The target is a DUF6273 domain-containing protein from Clostridium sp. CAG:678, and the sequence used here may be a single domain of it.

Target sequence: MNGKKVLFQIASGDTFKVGNFEFIVLAQNHVLGTTEVLLIDFWKTTKFDDSTNNYKNSSIRKKLNSDFYDELVNEVGTINIIPHTVNLTADDGRKDYGICDDCVSLLTCEQYRKYVDIVDKYRITSNWWWLATPYSTGSNGYDYTVRCADLDGTLNDNDCNYDNGVRPFCIFKSGIFVS

The site combines loop residues near the start of the chain (M1, N2, K4, V6), helical F8 and Q9, and a loop carrying H30, V31 and L32. It extends to N80 and the stretch from K173 to F177. A 94-residue minibinder covers this surface with its first two helices.

Starting design: SSGMSEEELEELLEDLEELLEVMDEMLEARREELGDEDVNSEEEREMAANFFDNFAEEMEASEEEAEILAEVFEEFMKGGGDPEDIVEAFARAL

In silico complex, binder last:
């Protein structure tokens, strides 16, 4: 089919392109016909938020679901991007921040750990990059600190107003054509 | 002059056979995870339709090509045999 493949055919740990975006496949869900993907390079380097570690209220969430989403839709179409739940349980287990549902998000620490063997060689990066998971929550006096991955894939934390790399997570329908 | 050339039709049927093979692989993988052998389930139909819709869009299908795709899709969903047989049956009917 003119050098393109169906996304279903791309194995976990392998990569594909849509437009100028290159993703790694994290998982194929054969029951739902969906593919979980992570952007390989940083979309941008920016702060998580000026003042909060709560992803639900963060400027980065807004940018991911406006600026990045609009660009992504141009490549794959809205019908092919599946909304997903983002679980904002803090890394210490506090559930104050709850959940949100979006078409685009950062990875959580739970997802990062789940896919560590899949992402392996793509965990070596040029800068720290944001995860969605707070270190702890404002009810425990931690309204500022967010978990992130370091250059070597170790998990660290940073203040929300610092600049880190951004790697969007998405779920696509497995029936899209990719190169 | 107003229809597809023989060459264009042959290329379309080859691409359709490849698409049907991928769709068979998808449905087999799904059933392996579910243990469900009902190939005509509403969920499987929606998944298959997505493959066909994306294929039609990718090839910028003409109105005539879209009609052929719709017929191939319906035959595939009926369990009309393996991909090569489905494509061969359509080729003979034309």
């Amino acid at each position: 089919m003119n050098g393109k493949k169906v996304l279903f055919q791309i194995a976990s740990g392998d990569t594909f392109k849509v437009g100028n975006f290159e993703f790694i496949v994290l998982a194929q869900n054969h029951v739902l016909g969906t593919t979980e993907v992570l952007l390989i390079d940083f979309w941008k380097t920016t702060k998580f938020d000026d003042s909060t570690n709560n992803y639900k209220n963060s400027s980065i969430r807004k940018k991911l679901n406006s600026d990045f989403y609009d660009e992504l839709v141009n490549e794959v179409g809205t019908i092919n991007i599946i909304p997903h739940t983002v679980n904002l349980t803090a890394d210490d287990g506090r559930k104050d921040y709850g959940i949100c549902d979006d078409c685009v998000s950062l990875l959580t620490c739970e997802q990062y750990r789940k896919y560590v063997d899949i992402v392996d060689k793509y965990r070596i990066t040029s800068n720290w990059w944001w995860l969605a998971t707070p270190y702890s929550t404002g009810s425990n006096g931690y309204d500022y600190t967010v978990r992130c991955a370091d250059l070597d894939g170790t998990l660290n934390d940073n203040d929300c107003n610092y600049d880190n790399g951004v790697r969007p997570f998405c779920i696509f329908k497995s029936g899209i054509f990719v190169s | 002059s107003s229809g597809m050339s023989e060459e264009e039709l042959e290329e379309l049927l080859e691409d359709l056979e490849e698409l049907l093979e991928v769709m068979d692989e998808m449905l087999e993988a799904r059933r392996e995870e579910l243990g469900d052998e009902d190939v005509n389930s509403e969920e499987e139909r929606e998944m298959a339709a997505n493959f066909f819709d994306n294929f039609a869009e990718e090839m910028e299908a003409s109105e005539e090509e879209a009609e052929i795709l719709a017929e191939v899709f319906e035959e595939f969903m009926k369990g009309g045999g393996d991909p090569e047989d489905i494509v061969e049956a359509f080729a003979r009917a034309l």

The structures and outcomes here are all computed, so read every effect on binding as a prediction. Each step makes substitutions in the template, the best design up to that point, and is judged against it.

## Step 1: positions 18, 26 and 58

The substitutions are E18→K and M26→L in helix 1 and E58→D in helix 2. Binder E18 grazes target M1, M26 rests on F8, and E58 lies against K4 and F177, forming a salt bridge with the lysine.

Following these changes, the binder is predicted to bind about as strongly as before, and the template stays. K18 still grazes M1, L26 touches both F8 and H30, and D58 keeps the salt bridge, while binder F51 loses target S174. Preserving a hydrophobe at 26 and an acid at 58 probably keeps the effect small.

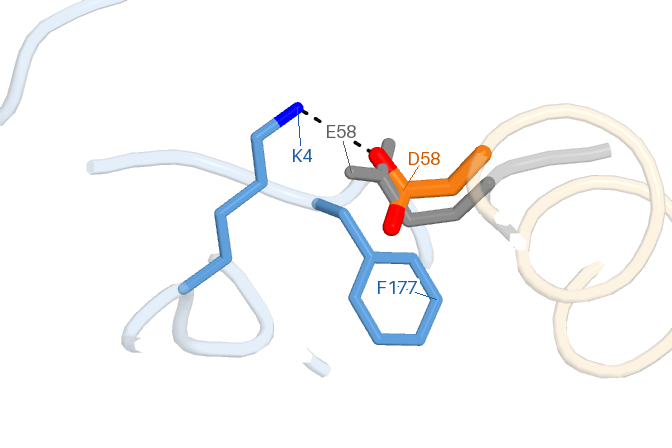
E58→D beside target K4 and F177, with the old side chain in gray, the new one in orange and target residues in blue. Here and below, any dashes link polar atoms that lie close in one sampled model; some don't hold up in repeat predictions, and the text doesn't count them.

## Step 2: positions 15, 25 and 58

This step combines D15→E, E25→K and E58→Q. In the template, D15 touches target M1, E25 touches F8, and E58 pairs with K4 beside F177.

The thing to know about this set is that it leaves the predicted interaction essentially alone, so it is not kept. E15 and K25 only brush their partners. Q58 still lies against K4 but gives up the salt bridge and F177, which suggests that the charge pair contributes little.

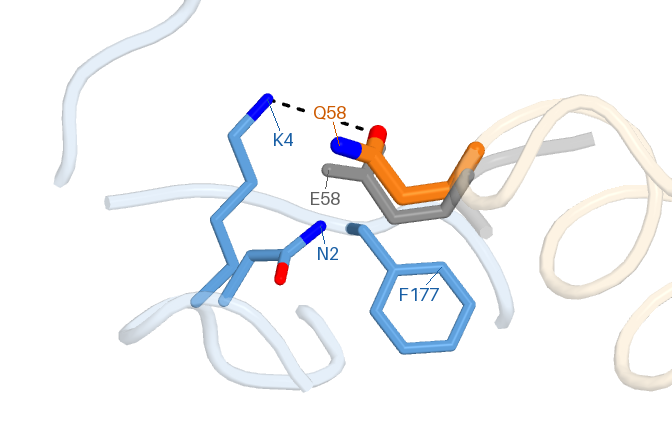
E58→Q with target N2, K4 and F177.

## Step 3: position 61

A61→L enlarges a binder loop residue that has no consistent contact with the target.

Predicted affinity for the target improves, and this design becomes the template. L61 has no consistent contact either, but nearby binder E58 gains hydrogen bonds to target N2 through both its backbone and its side chain. The leucine may act indirectly by settling the end of helix 2, though the contacts do not establish this.

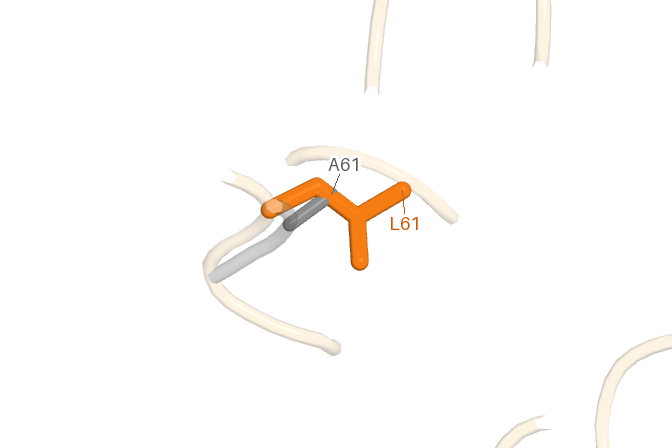
A61→L, with no target residue close enough to be drawn.

## Step 4: positions 15, 22 and 55

D15→L, V22→H and F55→L come together. Binder D15 now hydrogen-bonds to the backbone of target M1, V22 sits against V6 and Q9, and F55 lies on M1 and F177.

Given these substitutions, the model expects greatly diminished binding, and they are dropped. The binder cannot be placed reliably, so there are no new contacts to read. Losing a hydrogen bond, putting a polar ring beside V6 and shrinking the aromatic at 55 are all plausible costs.

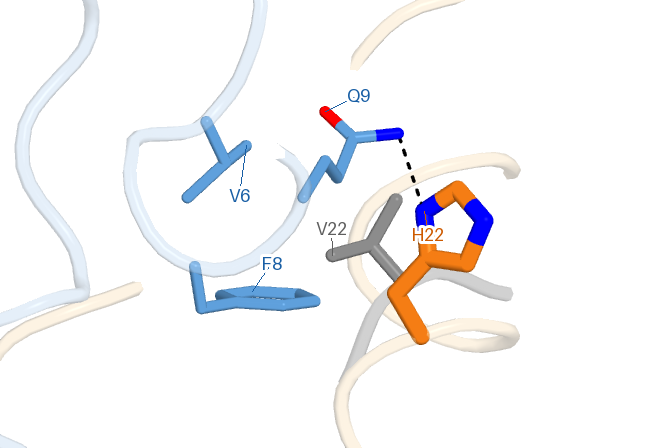
V22→H with target V6, F8 and Q9.

## Step 5: position 29

A29→L replaces a small helix 1 residue that touches target H30.

With this substitution, predicted affinity stays about where it was, and the template is unchanged. L29 reaches F8 as well as H30, and binder V22 also picks up F8. There appears to be room for a larger hydrophobe here, but little reward for filling it.

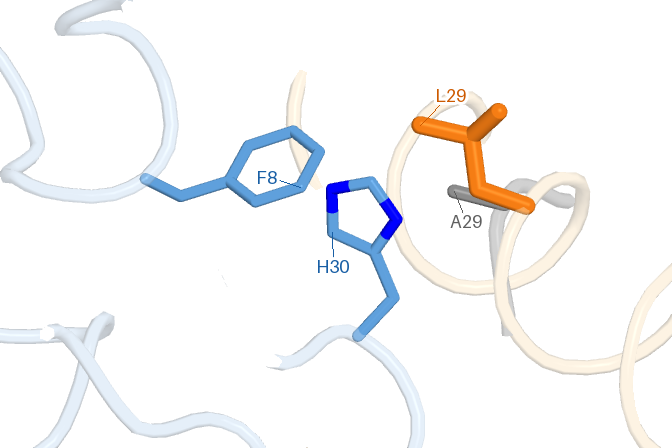
A29→L with target F8 and H30.

## Step 6: position 58

E58→N shortens and neutralizes the residue that hydrogen-bonds to target N2, forms a salt bridge with K4 and touches F177.

Following E58→N, the binder is expected to hold the target about as well as before, and E58 stays. N58 loses K4, but keeps F177 and the backbone bond to N2, and adds a hydrogen bond to the backbone of M1. Along with the aspartate and glutamine variants, this suggests that several polar side chains serve here, charged or not.

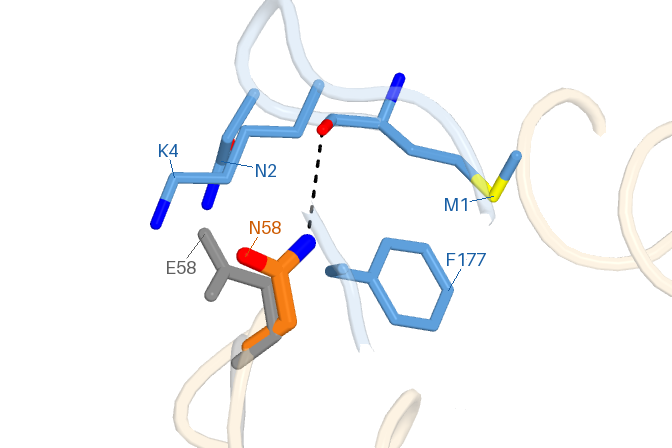
E58→N with target M1, N2, K4 and F177.

## Step 7: position 34

L34→M changes a helix 1 residue whose only target partner is V31.

This substitution has no clear effect on the modeled interaction and is not carried forward. M34 makes the same contact, probably because either nonpolar side chain can cover the valine.

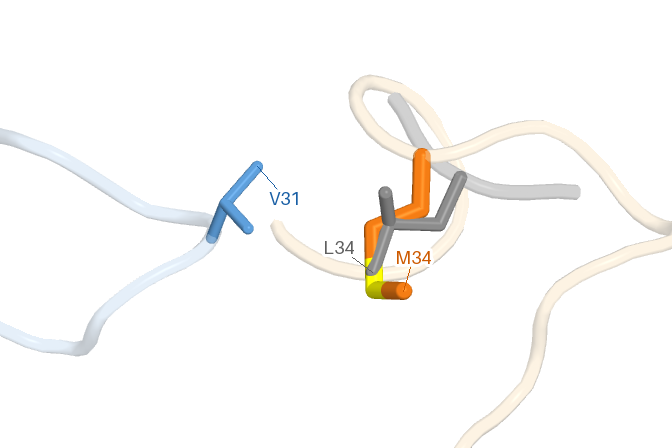
L34→M with target V31.

## Step 8: positions 19, 33 and 55

The substitutions are L19→M, E33→F and F55→T. Binder L19 lightly contacts target M1, V6 and F177, E33 hydrogen-bonds to H30, and F55 spans M1 and F177.

Predicted affinity worsens, so the template stands. M19 sits more firmly on M1 and F177, F33 lies against H30 and V31 without the hydrogen bond, and T55 reaches only F177. Other contacts shift too, including the loss of binder M47 from target L32. The added nonpolar contact may not make up for the missing bond and the smaller side chain at 55, but their shares cannot be separated.

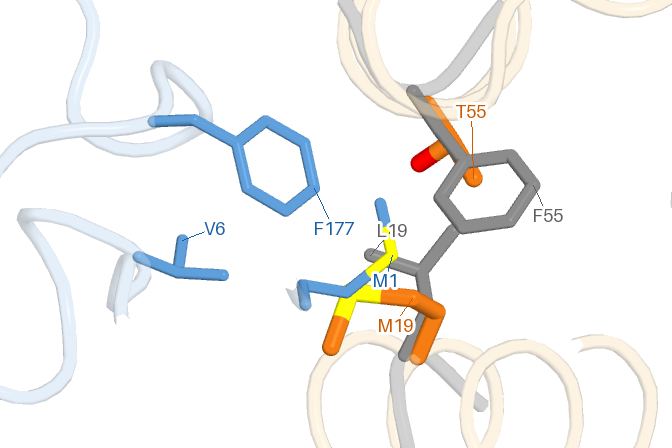
L19→M and F55→T with target M1, V6 and F177.

## Step 9: positions 19, 33 and 54

Here L19→K joins E33→S and N54→S. L19 skims target M1, V6 and F177, and E33 bonds to H30. Binder N54 hydrogen-bonds to both N80 and the backbone of G175, while lying along G175, I176 and F177.

The model expects much weaker binding, and none of the three is kept. K19 places a charged side chain against nonpolar V6 and F177, S33 hardly reaches H30 and V31, and S54 retains only F177. Binder M47 also leaves L32 and G33. The serines are probably too short to replace the lost hydrogen bonds, and the lysine may add to the cost.

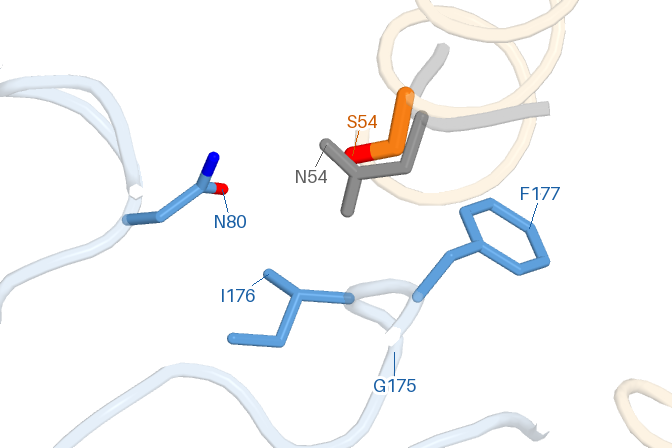
N54→S with target N80, G175, I176 and F177.

## Step 10: positions 18, 22 and 47

This step makes E18→Y, V22→I and M47→H. Binder E18 touches target M1, V22 meets V6 and Q9, and M47, in helix 2, covers L32 and G33.

With these substitutions, predicted affinity falls, and the template is retained. Yet Y18 adds hydrogen bonds to Q9 and the V6 backbone, I22 extends to F8, and H47 bonds to the L32 backbone. Against that, position 47 loses G33 and binder E58 loses its bonds to N2. The contacts do not clearly explain the result, although histidine may be a poor match for the nonpolar L32 side chain.

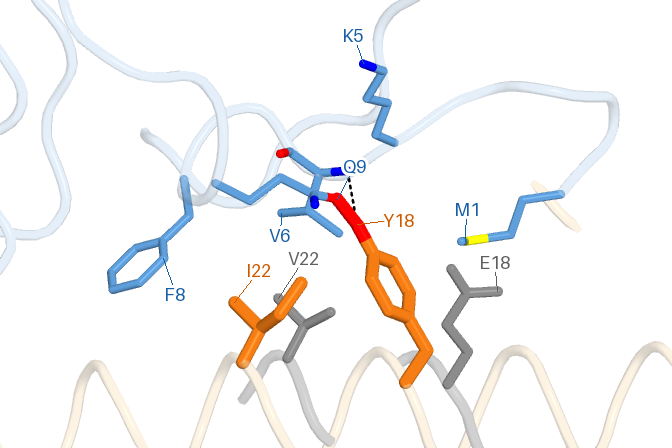
V22→I and E18→Y with target M1, K5, V6, F8 and Q9.

## Step 11: positions 22, 25 and 54

V22→A, E25→I and N54→Y are made together. Binder V22 contacts target V6 and Q9, E25 brushes F8, and N54 links N80 to the G175 backbone.

Following this set, the binder is predicted to bind far more weakly, and the set is discarded. No dependable bound arrangement emerges. Alanine may leave a gap beside V6, and tyrosine is probably too bulky to reproduce the asparagine's bonds, but neither is tested alone.

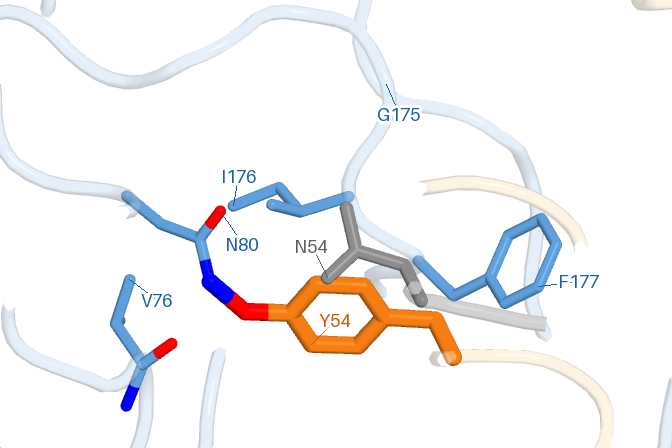
N54→Y with target V76, N80, G175, I176 and F177.

## Step 12: position 51

F51→R replaces the helix 2 ring that sits among target V6, F8, S174 and G175.

This one substitution sharply weakens the predicted interaction, so F51 stays. The model finds no convincing way to seat the variant. Arginine would likely bury a charge in a largely nonpolar patch, with no acidic partner among those residues.

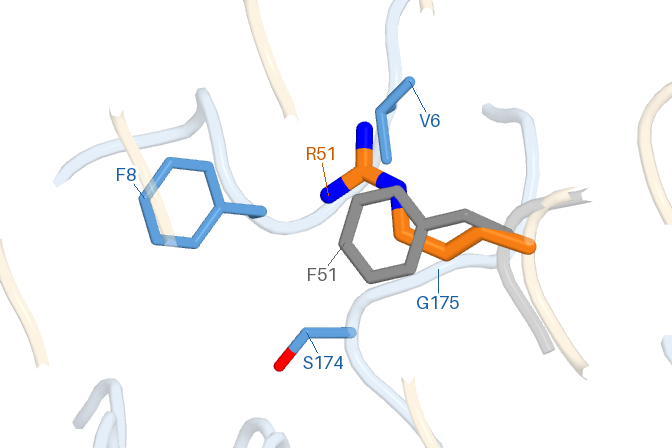
F51→R, with the variant laid onto the earlier design's pose, beside target V6, F8, S174 and G175.

## Step 13: positions 22, 24 and 47

The substitutions are V22→I, D24→E and M47→I. Binder V22 touches target V6 and Q9, D24 has no regular target partner, and M47 lies on L32 and G33.

Predicted affinity improves, and all three enter the template. I22 adds F8, I47 keeps both partners, and E24 stays off the interface. Binder N50 gains a hydrogen bond to the G175 backbone. A snugger nonpolar fit is a reasonable explanation, but I22 also appears in the weaker design of step 10, so the credit belongs to the combination.

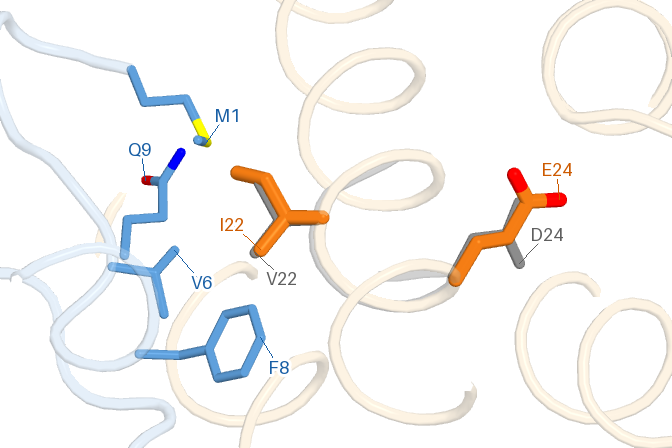
V22→I and D24→E with target M1, V6, F8 and Q9.

## Step 14: positions 30, 51 and 55

This step combines R30→H, F51→V and F55→E. Binder R30 lies against target H30 and V31 and bonds to the V31 backbone. F51 occupies the patch around V6 and F8, and F55 covers M1 and F177.

Given these changes, the model expects a large loss of binding, and the template holds. The new histidine bonds to the backbone of target H30 and V31. V51 touches V6, G175 and F177 but misses F8 and S174, and E55 puts an acid against M1 and F177. Binder I22 also loses F8, and I47 loses L32. Removing both aromatic rings probably undermines the nonpolar center of the interface.

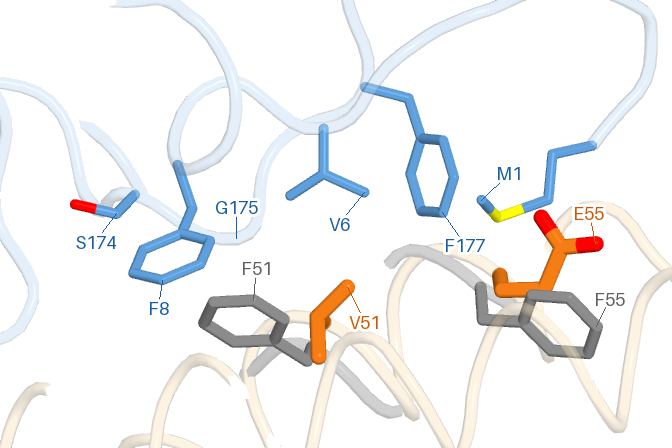
F51→V and F55→E with target M1, V6, F8, S174, G175 and F177.

## Step 15: positions 47, 54 and 58

I47→V, N54→H and E58→L all lie in helix 2. Binder I47 covers target L32 and G33, N54 bonds to N80 and G175, and E58 engages N2, K4 and F177.

With these substitutions, predicted affinity falls, and they are left out. V47 only grazes its loop, and H54 keeps the bond to N80 but not the one to G175. L58 touches M1, N2 and F177 and keeps the backbone bond to N2, but makes no side-chain polar bonds. Binder N50 loses its bond to N80 as well. Looser packing and a thinner hydrogen-bond network may both contribute.

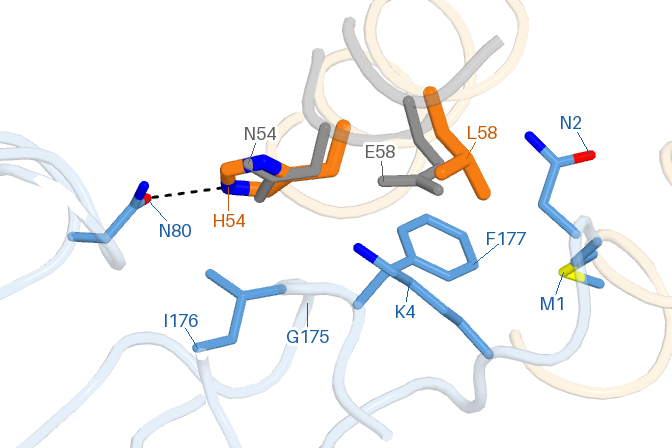
N54→H and E58→L with target M1, N2, K4, N80, G175, I176 and F177.

## The resulting design

The best design overall comes from step 13 and carries V22→I, D24→E, M47→I and A61→L. It is predicted to bind better than the starting design, with a confidently modeled interface.

Final sequence: SSGMSEEELEELLEDLEELLEIMEEMLEARREELGDEDVNSEEEREIAANFFDNFAEEMELSEEEAEILAEVFEEFMKGGGDPEDIVEAFARAL

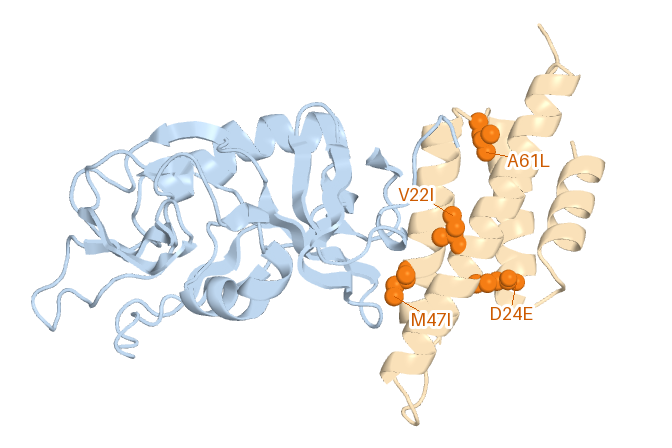
The whole final complex, with the target in pale blue, the binder in pale orange and the side chains that differ from the start as orange spheres.

## What this target wants

The predictions favor a nonpolar center, with binder F51 against target V6, F8, S174 and G175, F55 over M1 and F177, I22 beside V6 and F8, and I47 on L32 and G33. The evidence is most direct for F51, the only one of these changed alone. Beside this center, they favor asparagines at 50 and 54 bonding to target N80 and the G175 backbone. Every design that replaces N54 or F55 is predicted to bind more weakly, though each carries other substitutions too.

The edges look more forgiving. Position 58 accepts acids or amides, 29 takes alanine or leucine, and 34 takes leucine or methionine. R30 and E33 are worth keeping for their hydrogen bonds to the target's H30–V31 loop, as is L61 despite its lack of direct contact. The predictions argue against putting charge into the nonpolar center, shrinking its side chains, or assuming that extra contacts will make a better binder.